Editing an antibody Fv against mouse ubiquitin-like protein 3

The target is ubiquitin-like protein 3 from Mus musculus.

Target sequence: MSSHVPADMINLRLILVSGKTKEFLFSPNDSASDIAKHVYDNWPMDWEEEQVSSPNILRLIYQGRFLHGNVTLGALKLPFGKTTVMHLVARETLPEPNSQGQRNREKTGESNCC

Starting Fv, numbered sequentially along each chain: VH: EVQLVESGAEVKKPGSSVKVSCKASGYTFKSYAIHWVRQAPGQGLEWMGGILIIVNAQYYAQKFQGRVTITADESTSTAYMELSSLRSEDTAVYYCARMKESDEIDDDVWGQGTTVTVSS VL: QSALTQPASVSGSLGQSVTISCTGTSSDVGGYNYVSWYQQHPGKAPNLMIYETTRASGVSNRFSGSKSGNTASLTISGLQAEDEADYYCSSFGSNTPWVFGGGTKLTVL

Every structure and binding verdict here comes from computation, and none from measurement.

1. The predicted effect of VH T28->H, VH I54->F and VL Y32->G is reduced target engagement relative to the starting design. Originally, VH I54 rests on target V17 and V89, VL Y32 lies against target V71 and A75, and VH T28 grazes target E92. The candidate has no reliable pose. Crowding one hydrophobic patch or uncovering the other could be responsible, but the edits cannot be separated.

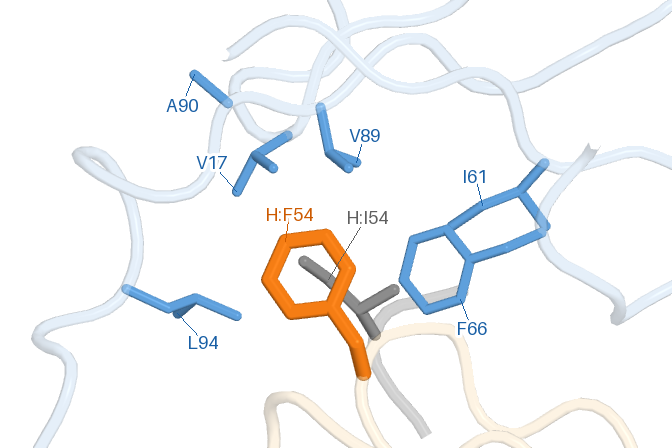
VH I54->F near target V17, I61 and V89, with the old side chain gray, the new one orange and target residues blue. Throughout, dashed lines are the polar contacts of just the one model drawn; some don't hold up in repeat predictions, and the text doesn't count them.

2. VH L52->Y has a modelled consequence for complex formation: a loss. The leucine in CDR-H2 nestles among target I61, G64, R65 and F66. With tyrosine, no dependable pose emerges, perhaps because the larger ring and its hydroxyl fit this spot poorly.

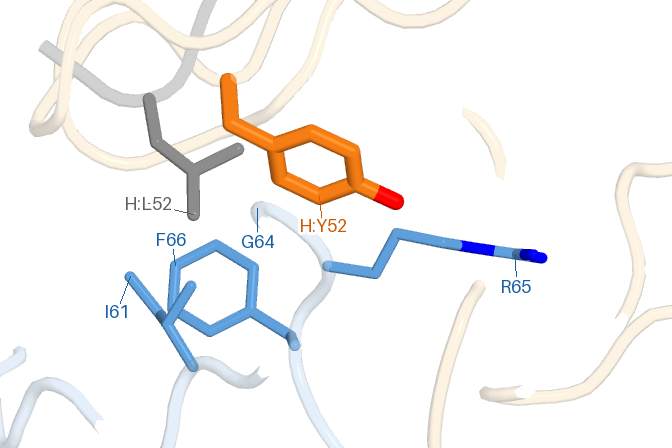
VH L52->Y beside target I61, G64, R65 and F66.

3. Predicted binding with VH D106->H worsens. This CDR-H3 aspartate has no lasting target contact, and the candidate cannot be placed with confidence, so the contacts do not explain the result.

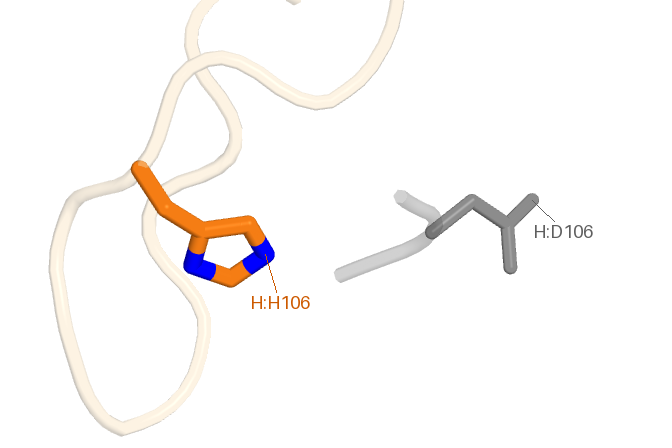
VH D106->H, with the old binder laid onto the new pose and no target residue close enough to draw.

4. With VH S31->N and VL S94->F in place, the binder is expected to bind about the same, so neither edit is kept. VH N31 packs against target R91 where serine made a backbone hydrogen bond. VL F94 gives up a hydrogen bond to the target H68 backbone but spreads over target L67, H68, V71 and L76. The pose moves and VH E104 loses its salt bridge to target R59, so gains and losses may cancel.

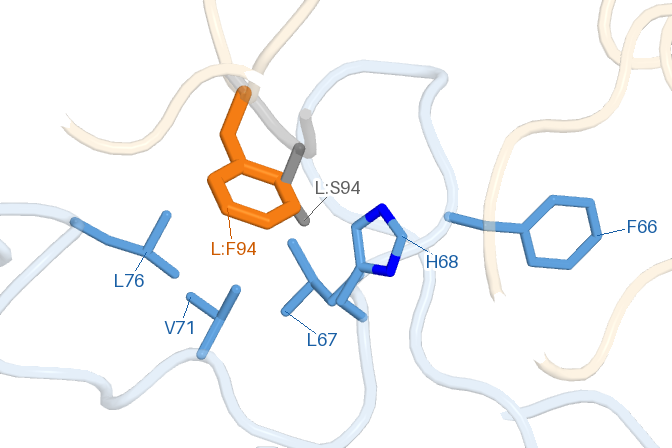
VL S94->F near target L67, H68, V71 and L76.

5. Here's the takeaway for VH S102->D with VL S94->T: predicted binding improves, and both enter the running best. In CDR-H3, VH S102 only brushes target R59, whereas aspartate forms salt bridges with target R59 and R91 and touches H68. VL T94 keeps target L67, adds L76 and drops the hydrogen bond to the H68 backbone. An acid between two arginines makes chemical sense, though either edit could supply the gain.

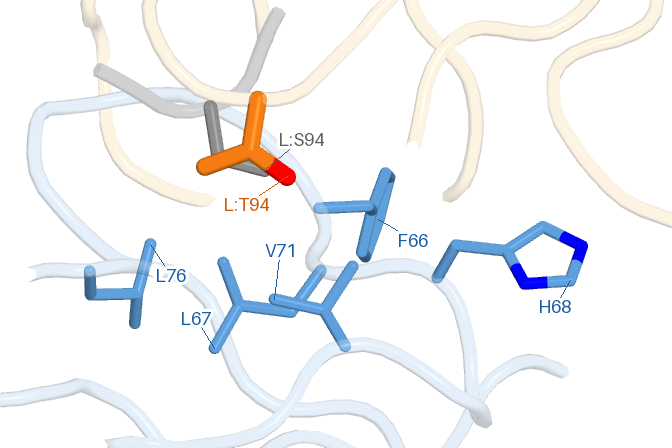
VL S94->T near target L67, H68 and L76.

6. Against the running best, VH L52->D is predicted to lose heavily on binding. No trustworthy pose replaces the leucine's fit against target I61, G64, R65 and F66. Burying a carboxylate there is probably costly, even with an arginine nearby. Together with the tyrosine result, this suggests a preference for a medium-sized nonpolar side chain.

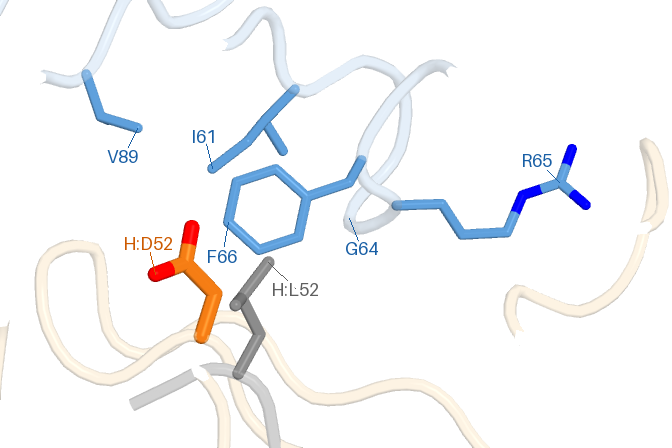
VH L52->D among target I61, G64, R65 and F66.

7. The computed effect of VH D102->Y is reduced target engagement relative to the running best. Tyrosine lies against target R59 and F66 and hydrogen bonds to R91, but both of the aspartate's salt bridges disappear. The ring's contacts, and new ones from VH Y27 and Y32 to target P95, apparently fail to compensate.

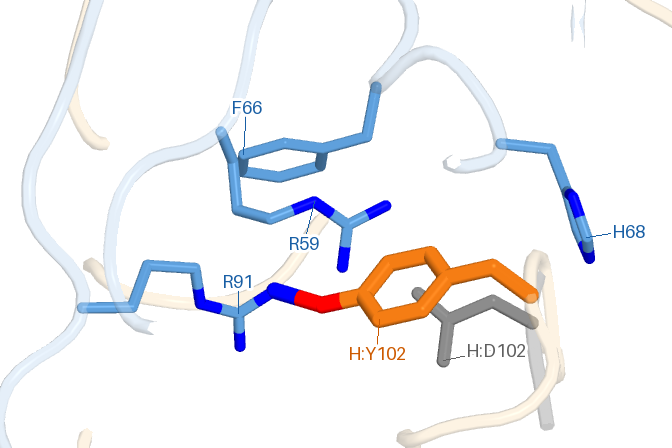
VH D102->Y near target R59, F66, H68 and R91, with the old binder laid onto the new pose.

8. For VH S31->R, VL Y32->M and VL N95->T, the predicted consequence for complex formation is a loss. VH R31 turns glancing contacts into a salt bridge with target E92 and hydrogen bonds to the E92 and T93 backbone. VL M32 retains target A75, and VL T95 settles against target Y62. VH L52 loses target R65 as the pose adjusts, but the contacts offer no clear explanation for the decline.

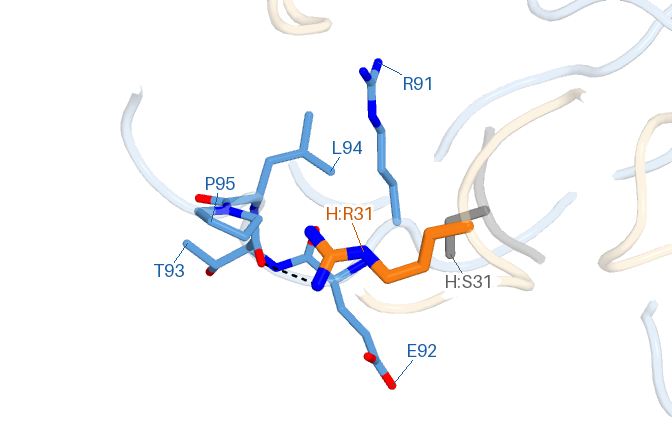
VH S31->R alongside target R91, E92, T93 and L94.

9. Modelled binding with VH Y59->E improves, and this candidate becomes the running best. The CDR-H2 tyrosine lies along target Q63, G64 and R65, while glutamate forms a salt bridge with R65. Since this is the only edit, charge pairing is a reasonable explanation, although the pose also shifts and brings VH S31 against target R91.

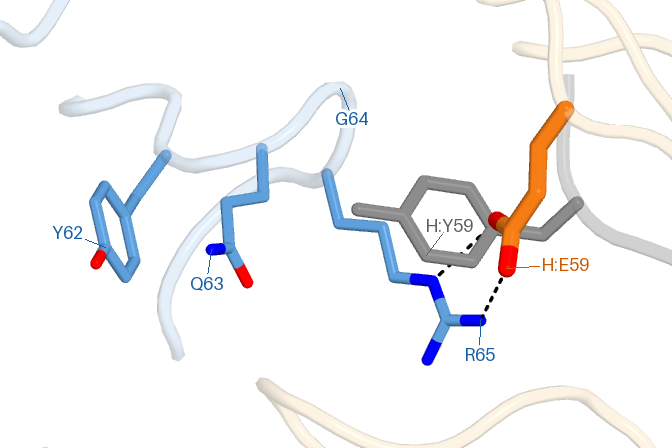
VH Y59->E beside target Q63, G64 and R65.

10. With VH V55->I, VH E59->Y and VL G93->A in place, the binder is expected to bind better, and all three carry forward. VH I55 covers the same target I61 and H87 with a larger side chain. Restoring VH Y59 trades the R65 salt bridge for packing on target Q63 and G64, and VL A93 loses glycine's backbone hydrogen bond to target R65. In the new pose, VL Y32 and F92 both lean on that arginine. The benefit may come from this broader repacking, with no single edit isolated.

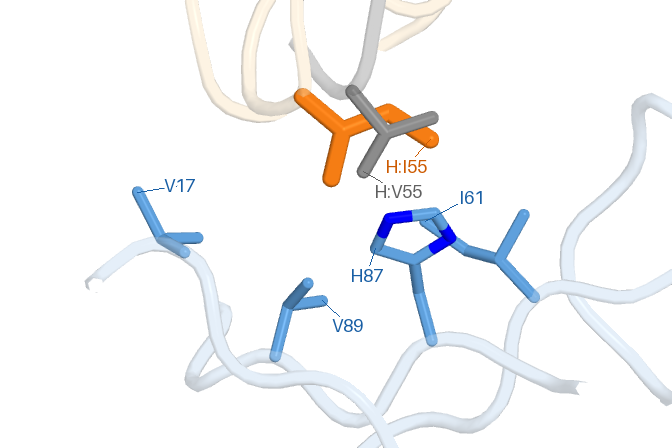
VH V55->I near target V17, I61, H87 and V89.

11. The takeaway for VH I55->V with VL T94->S is that predicted binding deteriorates sharply. VH V55 still meets target I61 and H87. VL T94 by now only skims target Q63, and serine recovers target L67 and the hydrogen bond to the H68 backbone. However, VH L52 and Y59 both lose target G64, and VL Y32 loses target R65. Two small reversions seem to unsettle the fit around that loop.

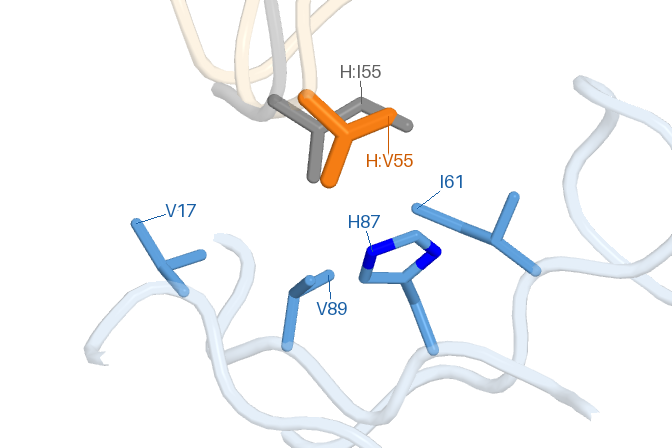
VH I55->V near target V17, I61, H87 and V89.

12. Against the running best, VH D102->S with VL N95->G likely ties on computed binding and is not adopted. Serine gives up the salt bridge to target R91 and firm contact with H68, while VL position 95 stays at the fringe of target Q63. New contacts, including VH V2 with target P97 and VH Y27 with target R105, may compensate. The aspartate thus appears dispensable in this combination.

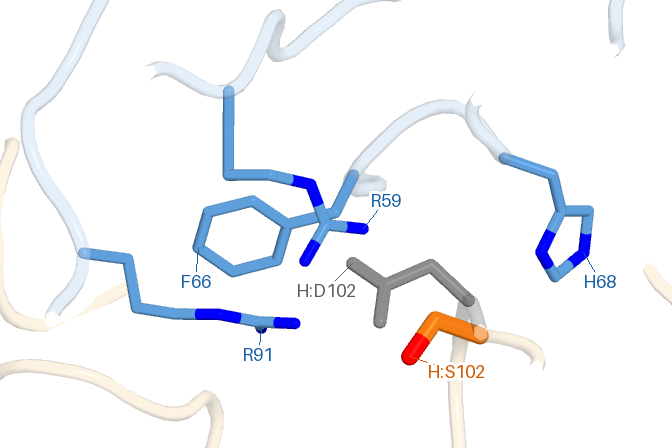
VH D102->S near target R59, H68 and R91.

13. The modelled effect of VH R98->F, VH D102->Y and VL F92->D is greatly reduced target engagement. VH F98 loses arginine's salt bridge to target E96. VH Y102 loses the bridge to target R91, although it touches R59, F66, L67 and H68. VL D92 hydrogen bonds to target H68, where phenylalanine rested on R65. The bridge from VH E104 to target R59 also breaks, so lost charge pairing across CDR-H3 is a plausible cause.

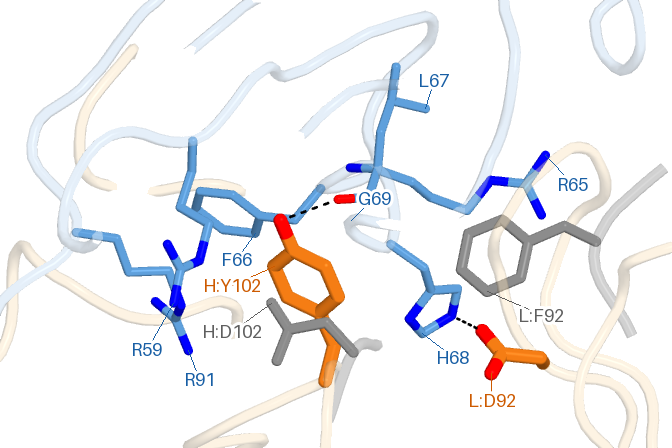
VH D102->Y and VL F92->D with target R59, R65, F66, H68 and R91.

14. For VL Y32->D, the predicted consequence for complex formation is no real difference, and tyrosine stays. This CDR-L1 ring hydrogen bonds to target R65 and covers R65, V71, A75 and L76, whereas aspartate keeps only A75. The shifted pose adds hydrogen bonds from VH Y32 to target T93 and from VH D103 to the target N112 backbone, possibly offsetting the loss.

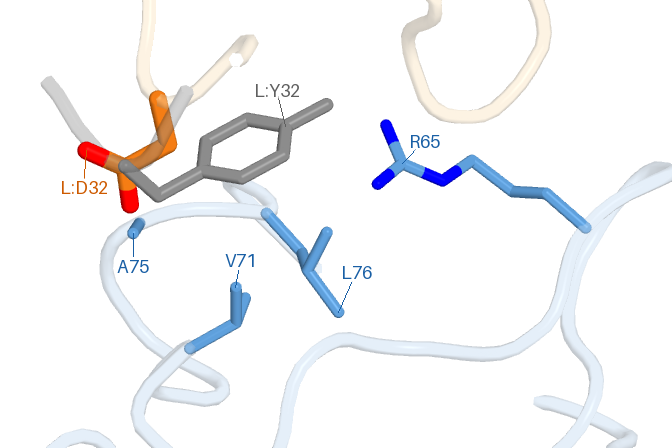
VL Y32->D near target R65, V71, A75 and L76.

15. Predicted binding with VL F92->N improves slightly, and the edit is kept. In CDR-L3, phenylalanine presses on target R65, which asparagine hardly reaches. VL Y32 also lets go of that arginine, but VL P97 gains a backbone hydrogen bond to it, VL Y34 meets target V71, and VH E101 meets target F66. The smaller side chain may help indirectly by letting other residues settle.

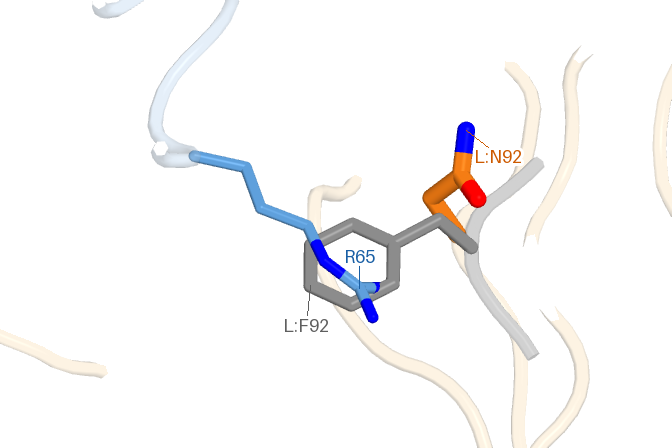
VL F92->N beside target R65.

Candidate 15 is the best overall, with a confidently modelled interface and far better predicted binding than the start. It carries VH V55->I and S102->D, plus VL F92->N, G93->A and S94->T.

Final sequence: VH: EVQLVESGAEVKKPGSSVKVSCKASGYTFKSYAIHWVRQAPGQGLEWMGGILIIINAQYYAQKFQGRVTITADESTSTAYMELSSLRSEDTAVYYCARMKEDDEIDDDVWGQGTTVTVSS VL: QSALTQPASVSGSLGQSVTISCTGTSSDVGGYNYVSWYQQHPGKAPNLMIYETTRASGVSNRFSGSKSGNTASLTISGLQAEDEADYYCSSNATNTPWVFGGGTKLTVL

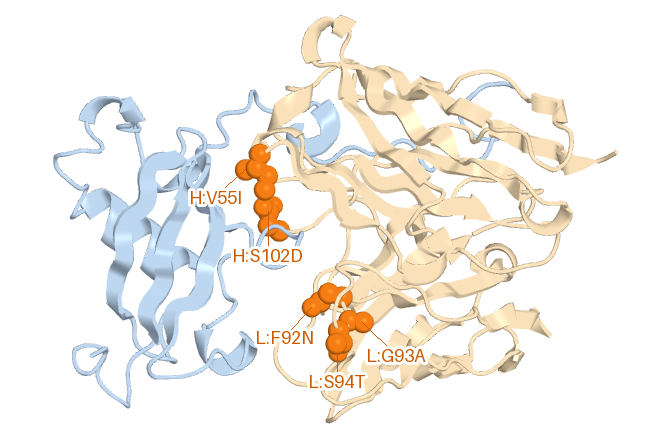
The whole final complex, with the target pale blue, the binder pale orange and side chains that differ from the start as orange spheres.

For this target, the predictions favor an aliphatic CDR-H2: VH L52 against target G64 and F66, VH I54 on target V89, and VH I55 on target I61 and H87. They also favor complementary charges in CDR-H3, where VH D102, E104 and D107 pair with target arginines among R59, R91 and R103, and VH R98 pairs with target E96. VL Y32 and Y34 supply aromatic cover for target H68, V71, A75 and L76, although the former is replaceable. Target R65 accepts either an acid at VH 59 or, in the final arrangement, packing from VL P97 and W98 with a modest polar residue at VL 92.

The predictions disfavor tyrosine or aspartate at VH 52, tyrosine at VH 102, histidine at VH 106, and shrinking VH I55 and VL T94 together. Extra contacts at an edited position often accompany weaker predicted binding, so judge each edit by what happens across the whole interface.